# Side-chain preferences of a minibinder against D-malate degradation protein R

An arginine in a loop of the target, D-malate degradation protein R from Serratia, faced a cluster of acidic side chains on the 88-residue starting minibinder. All structures and outcomes described here were computed, and none was measured in an experiment.

Target sequence (possibly one domain of the protein): MNELHALRVFCQVVEMEGFSQAATKMGASPQPSVTYSINQLEKQFGQSLFKRSTRRFSLTSAGERCYRTAQEILRQFDQLKNDMSGDFEPTARTAAGLR

Starting binder: MPRRRRPPISREVIRAQVEHIIYNLENGQYKDAADTLRYLVPDFEEIDPELADAMEEFIEAIDRGEADISAPVERLARAARRLLRELA

Modelled complex:
């Protein structure tokens, strides 16, 4: 569960080109939860997603690959959530399992 | 120019970040502080260049494994507290 949230945070950071910008957009307070989520994600993957210790915001090559894949994962997860909420026709029971 | 939307960084976000820096330093959690600050240096280049400089010096001291980091800690704490007062 936290992993999908971390992927959403990561995509927001990339799109905003900044951690403080992403935190502002997401309304994150009172803690810098954005940096924490990214740090945990990098630890889990064993790779840095952002180039560190620079005055410029920049992704690593791993960060670029992660962004593309994370976008796809999140899109498919959101589609699944929509399917389970009945955003598709609620009367389409043949997919739902009298099979 | 860029198509991306970048809202202004809120004072509340900046204040929370600065408060968290001070908290970590006061509790001797220097590695945790450095881990967070690596992400924030680019953002603070425009917000407060003196604080960004202090962050970078502190991070470098941690990375080098310096036995005595009291000077970079004091510099970082001073810059963070100054900005916190300006945000009050």
């Amino acid at each position: 569960m936290n992993e999908l949230h971390a992927l959403r945070v990561f995509c927001q950071v990339v799109e905003m080109e900044g951690f403080s910008q992403a935190a502002t957009k997401m309304g994150a307070s009172p803690q810098p939860s954005v940096t924490y989520s990214i740090n945990q994600l990098e630890k889990q993957f064993g790779q840095s997603l952002f180039k560190r210790s620079t005055r410029r915001f920049s992704l690593t090559s791993a960060g670029e690959r992660c962004y593309r894949t994370a976008q796809e994962i999140l899109r498919q997860f959101d589609q699944l959530k929509n399917d389970m909420s009945g955003d598709f026709e609620p009367t389409a029971r043949t997919a739902a399992g009298l099979r | 120019m860029p198509r991306r939307r970048r809202p202004p960084i809120s004072r509340e976000v900046i204040r929370a970040q600065v408060e968290h820096i001070i908290y970590n330093l006061e509790n001797g959690q220097y590695k945790d502080a450095a881990d967070t600050l690596r992400y924030l240096v680019p953002d603070f280049e425009e917000i407060d260049p003196e604080l960004a400089d202090a962050m970078e010096e502190f991070i470098e001291a941690i990375d080098r494994g310096e036995a005595d980091i009291s000077a970079p800690v004091e510099r970082l704490a001073r810059a963070a507290r100054r900005l916190l007062r300006e945000l009050a």

That arginine, target R55, formed salt bridges with binder E45, D53 and E56. Nearby, Y39 on the binder's second helix lay against target F19, T35, I38, N39 and E42, while the binder's N-terminal loop and first helix covered target S20, Q21 and T24. Each variant was built on the baseline, the best design up to that point, and compared with it. All mutations were in the binder.

## The arginine-rich target loop and the facing helices

The first variant combined P8→V, R38→L and E56→L, and predicted binding was weaker. No reliable pose emerged. Removing R38 eliminated a like charge near target R52, but removing E56 sacrificed a salt bridge to target R55, which may have mattered more.

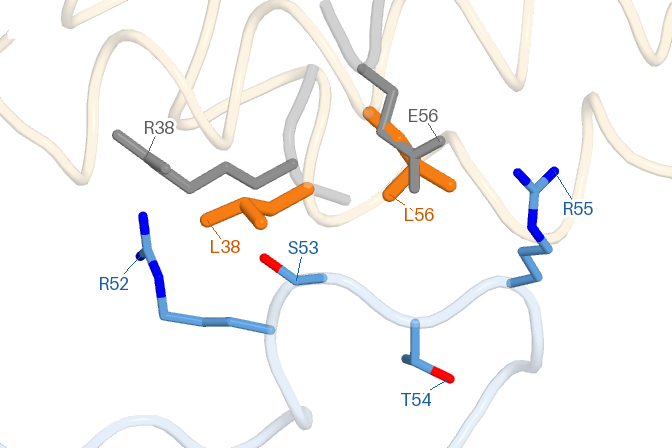
E56→L and R38→L near target R52 and R55, with old side chains in gray, new ones in orange and target residues in blue. Only one of the repeated predictions is pictured each time, with dashes for its possible hydrogen bonds; only those that persist from model to model count as bonds in the text.

H20→M, T36→F and A52→Q also reduced predicted binding, leaving the pose uncertain. Binder H20 had rested on target P32, T36 on target T35, and A52 had only grazed target R55. A phenyl ring may have been too bulky at position 36.

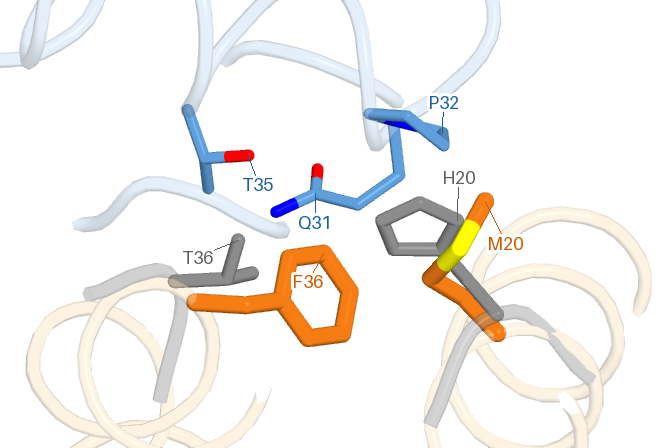
T36→F and H20→M beside target Q31, P32 and T35.

With R6→Y, Q17→L and L40→V, predicted binding was much weaker and no dependable complex was obtained. Binder R6 had hydrogen-bonded to the backbone of target M16, Q17 to target S20, and L40 had contacted target T35. Leucine could not supply the side-chain bond at position 17, one possible cause.

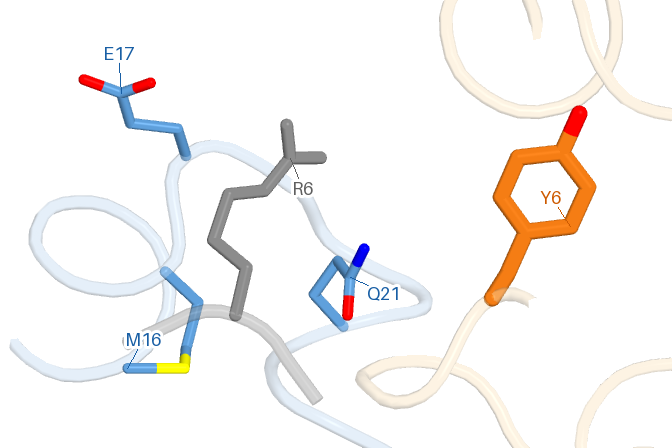
R6→Y, overlaid on the earlier pose, near target M16, E17 and Q21.

R3→F, Q17→E and R38→S improved predicted binding and formed the new baseline. Binder E17 kept the bond to target S20 and added packing against it and target Q31. Binder S38 hydrogen-bonded to target R52, and binder D35 gained a salt bridge to the same arginine. Replacing repulsion with polar pairing plausibly helped, while position 3 made no stable contact.

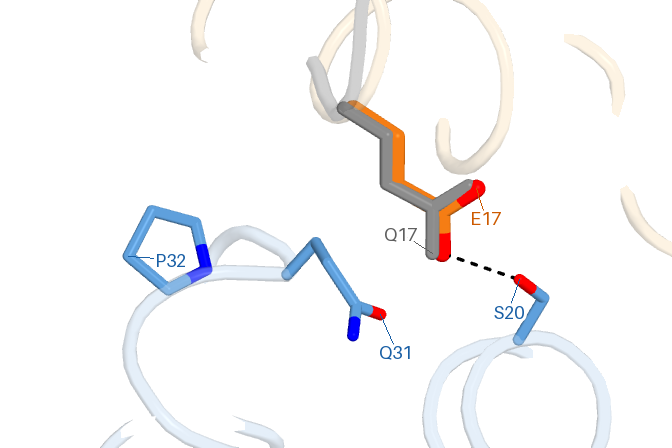
Q17→E beside target S20, Q31 and P32.

## The end of the second helix

Predicted binding was essentially unchanged by R5→N, Q29→M and P42→A, so the baseline stayed. Positions 5 and 29 made no lasting contact. Binder A42 lost proline's packing on target R55 but formed a backbone hydrogen bond with target T54, and binder S38 formed one with target S53. These changes may have offset each other.

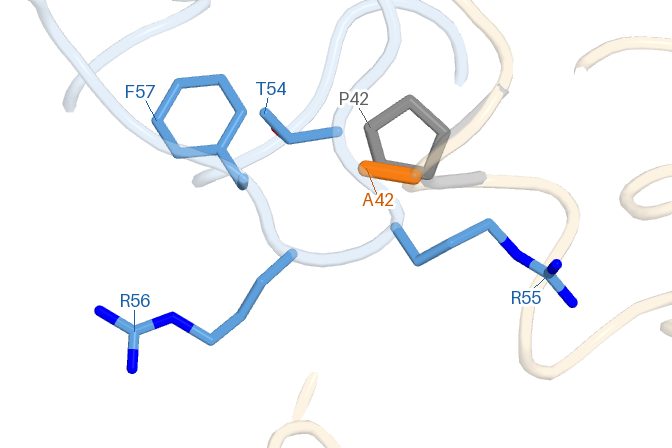
P42→A against target T54, R55, R56 and F57.

I9→L, E17→Y and P42→D sharply reduced predicted binding, and the pose could not be trusted. The original binder residues had contacted target S20 and Q21 (I9), S20 and Q31 (E17), and R55 through F57 (P42). Despite the neighboring arginines, aspartate may have suited that packed position poorly, though the other mutations could equally have been responsible.

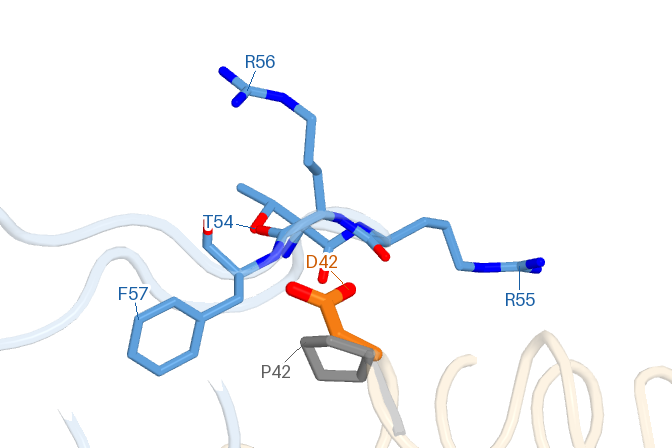
P42→D, overlaid on the earlier pose, near target T54 through F57.

The variant with P8→R, E45→L and D63→Y left predicted binding about the same and was not kept. Position 8 still only brushed target T24. Binder L45 stayed against target R55 without a salt bridge, both D63 and D35 of the binder lost their bridges to target R52, and binder R6 left target Q21. The contacts did not explain why these losses were tolerated.

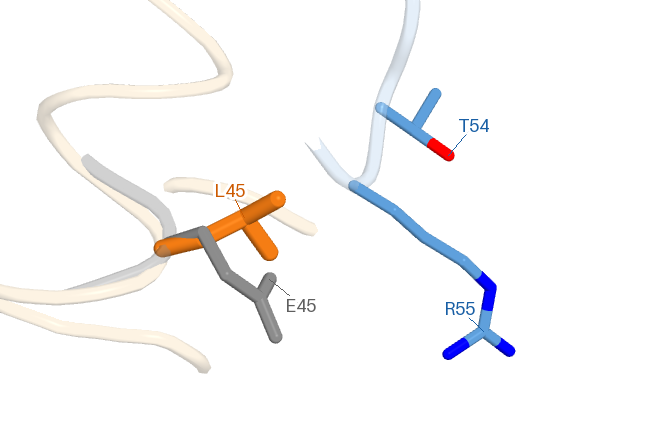
E45→L beside target T54 and R55.

## The N-terminal loop and the target helices

After I9→V, E17→D and Y39→F, predicted binding was far weaker, with no credible pose. Phenylalanine lacked the hydroxyl through which binder Y39 could bond to target N39 and E42. The shorter aspartate may also have failed to reach target S20.

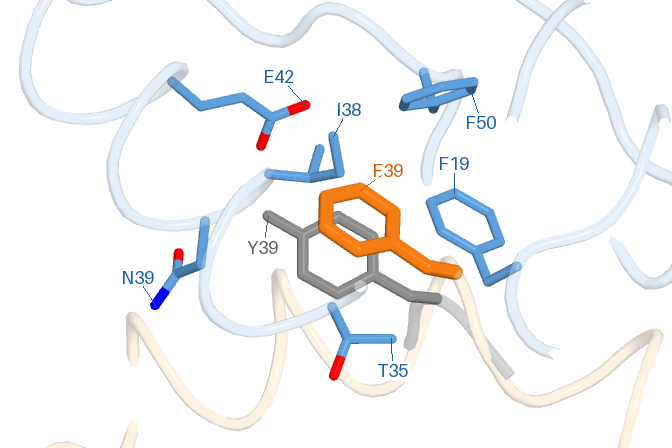
Y39→F among target F19, T35, I38, N39, E42 and F50.

S10→T, E17→A and D35→N weakened predicted binding. Binder T10 lost the backbone bond to target T24, A17 retained only packing on target Q31, and N35 hardly reached target R52. New packing of binder R6 on target M16 apparently did not offset these polar losses.

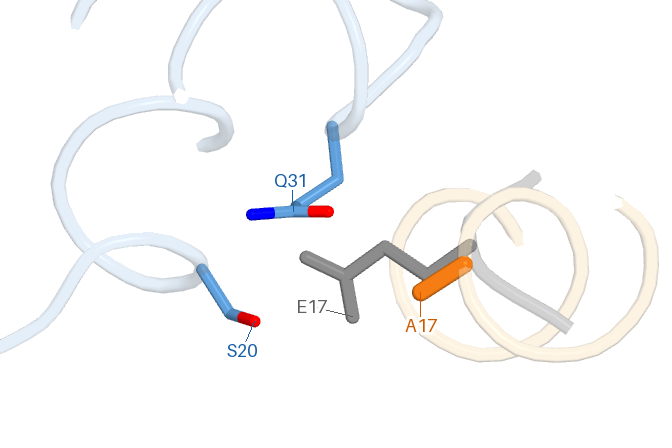
E17→A near target S20 and Q31.

P7→A, I9→V and S10→K gave stronger predicted binding and were carried forward. Binder A7 left target M16 but kept a backbone bond to target Q21, and V9 preserved the packing on target S20 and Q21. Binder K10 added packing on target T24, a possible source of the gain, although binder Y39 lost its bond to the backbone of target N39.

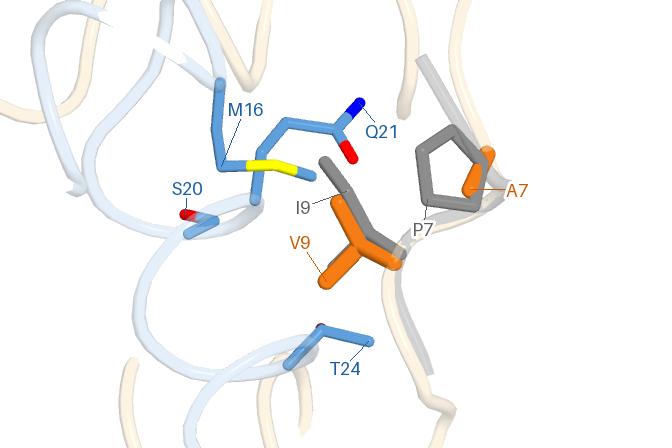
I9→V and P7→A near target M16, S20, Q21 and T24.

## Backbone contacts along the target loop

M1→L, K10→S and P42→A improved predicted binding and became the baseline. Position 1 had no stable contact, and the restored serine held target T24 as lysine had. Binder A42 again bonded to the backbone of target T54, this time retaining contact with target R55, and binder S38 paired with target S53. Binder A7 lost its bond to target Q21. Unlike proline, alanine has a backbone NH, which may have favored the pairing, but its earlier neutral showing left the credit uncertain.

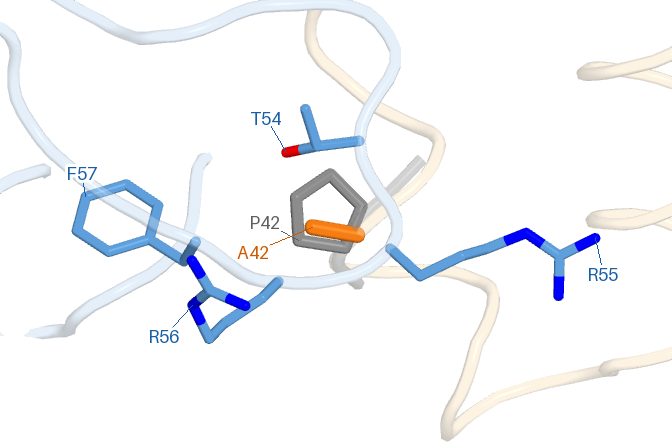
P42→A alongside target T54, R55, R56 and F57.

Predicted binding fell steeply with R6→Q, E17→K and I59→T, and no reliable pose was found. Binder R6 had bonded to the backbone of target E17, whereas I59 had only skimmed target S53. Shortening residue 6 or reversing the charge at binder position 17, beside target S20, seemed the likelier causes.

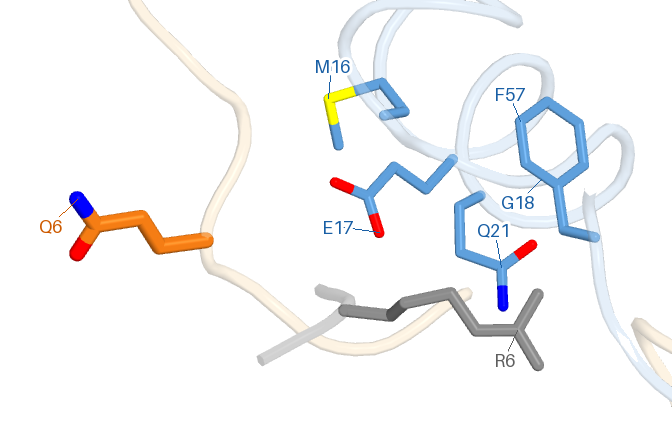
R6→Q, overlaid on the earlier pose, near target M16, E17, G18 and Q21.

R6→Y, A42→E and F44→N likewise made predicted binding much weaker, with an unresolved pose. The variant replaced the arginine contacting target E17 and Q21 and enlarged the residue against the target loop. Binder F44 had scarcely contacted target S20, but may have supported the binder's own fold.

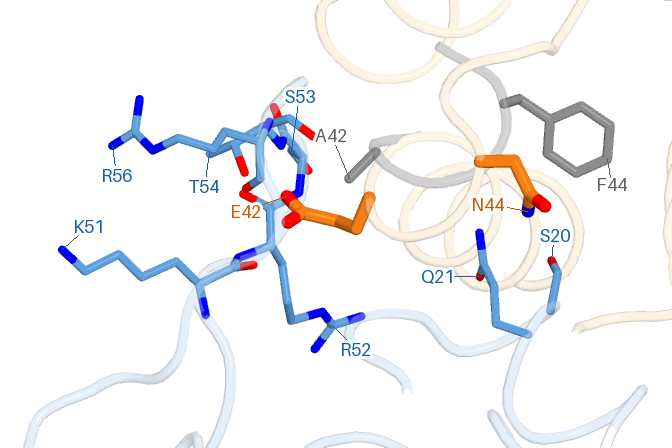
A42→E and F44→N, overlaid on the earlier pose, with target S20, Q21 and R52 through T54 among the residues drawn.

V9→A, S10→N and A42→Y greatly reduced predicted binding. Binder A9 lost target Q21, while N10 kept its contacts with target T24. Binder Y42 still lay on target R55 through F57, but the backbone bonds to target S53 and T54 disappeared, as did the links from binder V41 and D53 to target R55. The large ring probably disturbed the fit against the loop.

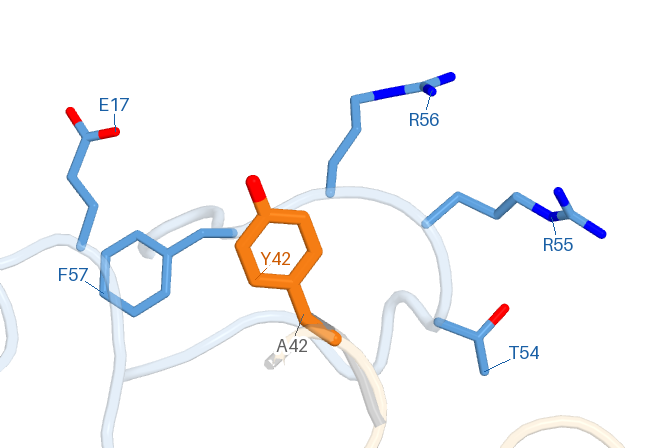
A42→Y near target E17 and T54 through F57.

## The middle of the second helix

For A7→P, D35→N and Y39→F, predicted binding was weaker. Binder P7 regained packing on target M16, and binder D43 added contact with target F19. Binder F39 kept the ring's packing but lost the hydrogen bonds to target N39 and E42. Binder N35 still hydrogen-bonded to target R52 but lost the salt bridge and the bond to target N39. Packing alone seemed insufficient here.

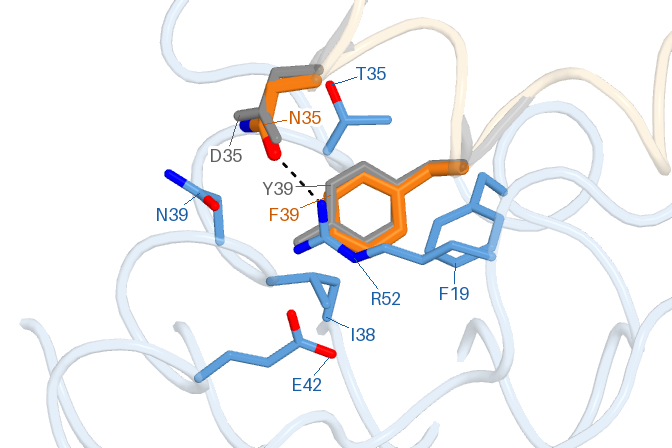
Y39→F and D35→N among target F19, T35, I38, N39, E42 and R52.

V9→G, Y39→R and E56→A reduced predicted binding severely, and no pose was dependable. The variant removed the side chain against target S20 and Q21, the central aromatic ring and a salt bridge to target R55. Any of these could have contributed.

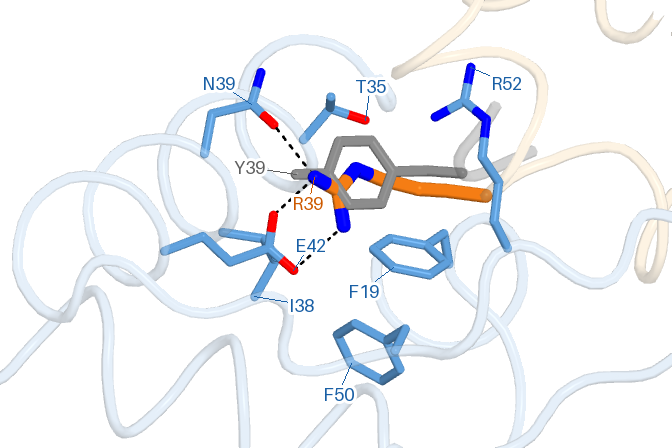
Y39→R among target F19, T35, I38, N39, E42, F50 and R52.

With R6→L, D35→N and L40→I, predicted binding was reduced. Binder L6 lost stable contact with the target, and I40 contacted target Q31 instead of T35. Binder N35 again lacked the salt bridge to target R52. Every variant with that asparagine fared worse, suggesting that the charge was useful, although it was never changed alone.

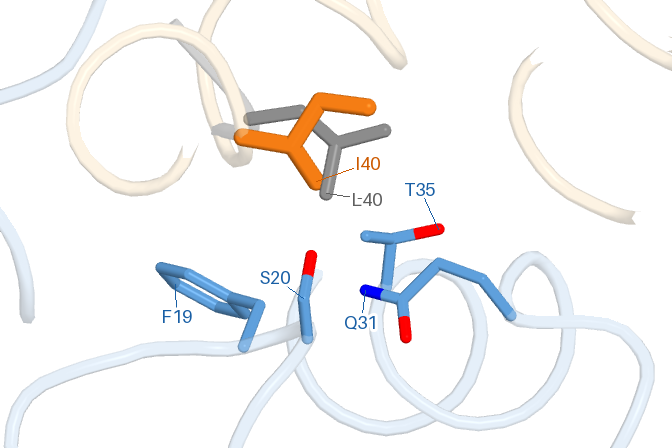
L40→I near target F19, S20, Q31 and T35.

## What the predictions favored

The best design carried M1→L, R3→F, P7→A, I9→V, Q17→E, R38→S and P42→A. Its predicted binding was much stronger than that of the starting binder, and its interface was modelled with confidence.

Final binder: LPFRRRAPVSREVIRAEVEHIIYNLENGQYKDAADTLSYLVADFEEIDPELADAMEEFIEAIDRGEADISAPVERLARAARRLLRELA

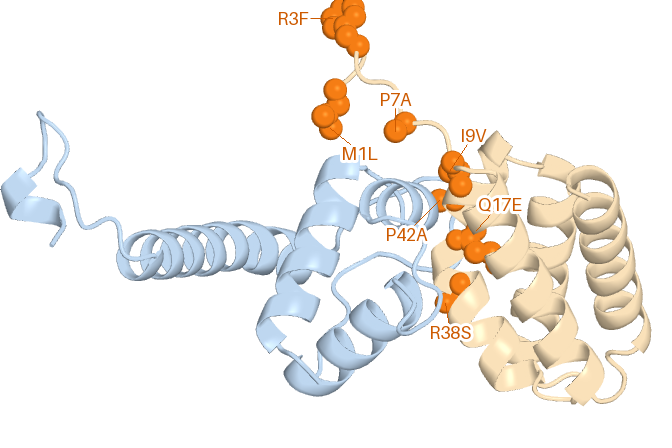
The final complex, with the target in pale blue, the binder in pale orange and side chains differing from the start as orange spheres.

Because mutations were made in groups, individual preferences remained inferences. The predictions favored tyrosine at binder position 39, with its ring against target F19, T35 and I38 and its hydroxyl toward target N39 and E42. Along the arginine-rich target loop, they favored acidic binder residues, D35 for target R52 and D53 and E56 for target R55, while the charge of binder E45 appeared dispensable. Small residues at binder positions 38 and 42, serine and alanine, accompanied backbone pairing with target S53 and T54.

Around target S20, the favored binder residues were the hydrogen-bonding E17 and D43, the latter never varied. Valine or isoleucine at position 9 covered target S20 and Q21, and arginine at position 6 reached the target backbone. The predictions argued against a positive charge at binder position 38, bulky or acidic residues at 42, neutralizing D35, and replacing R6, E17 or Y39.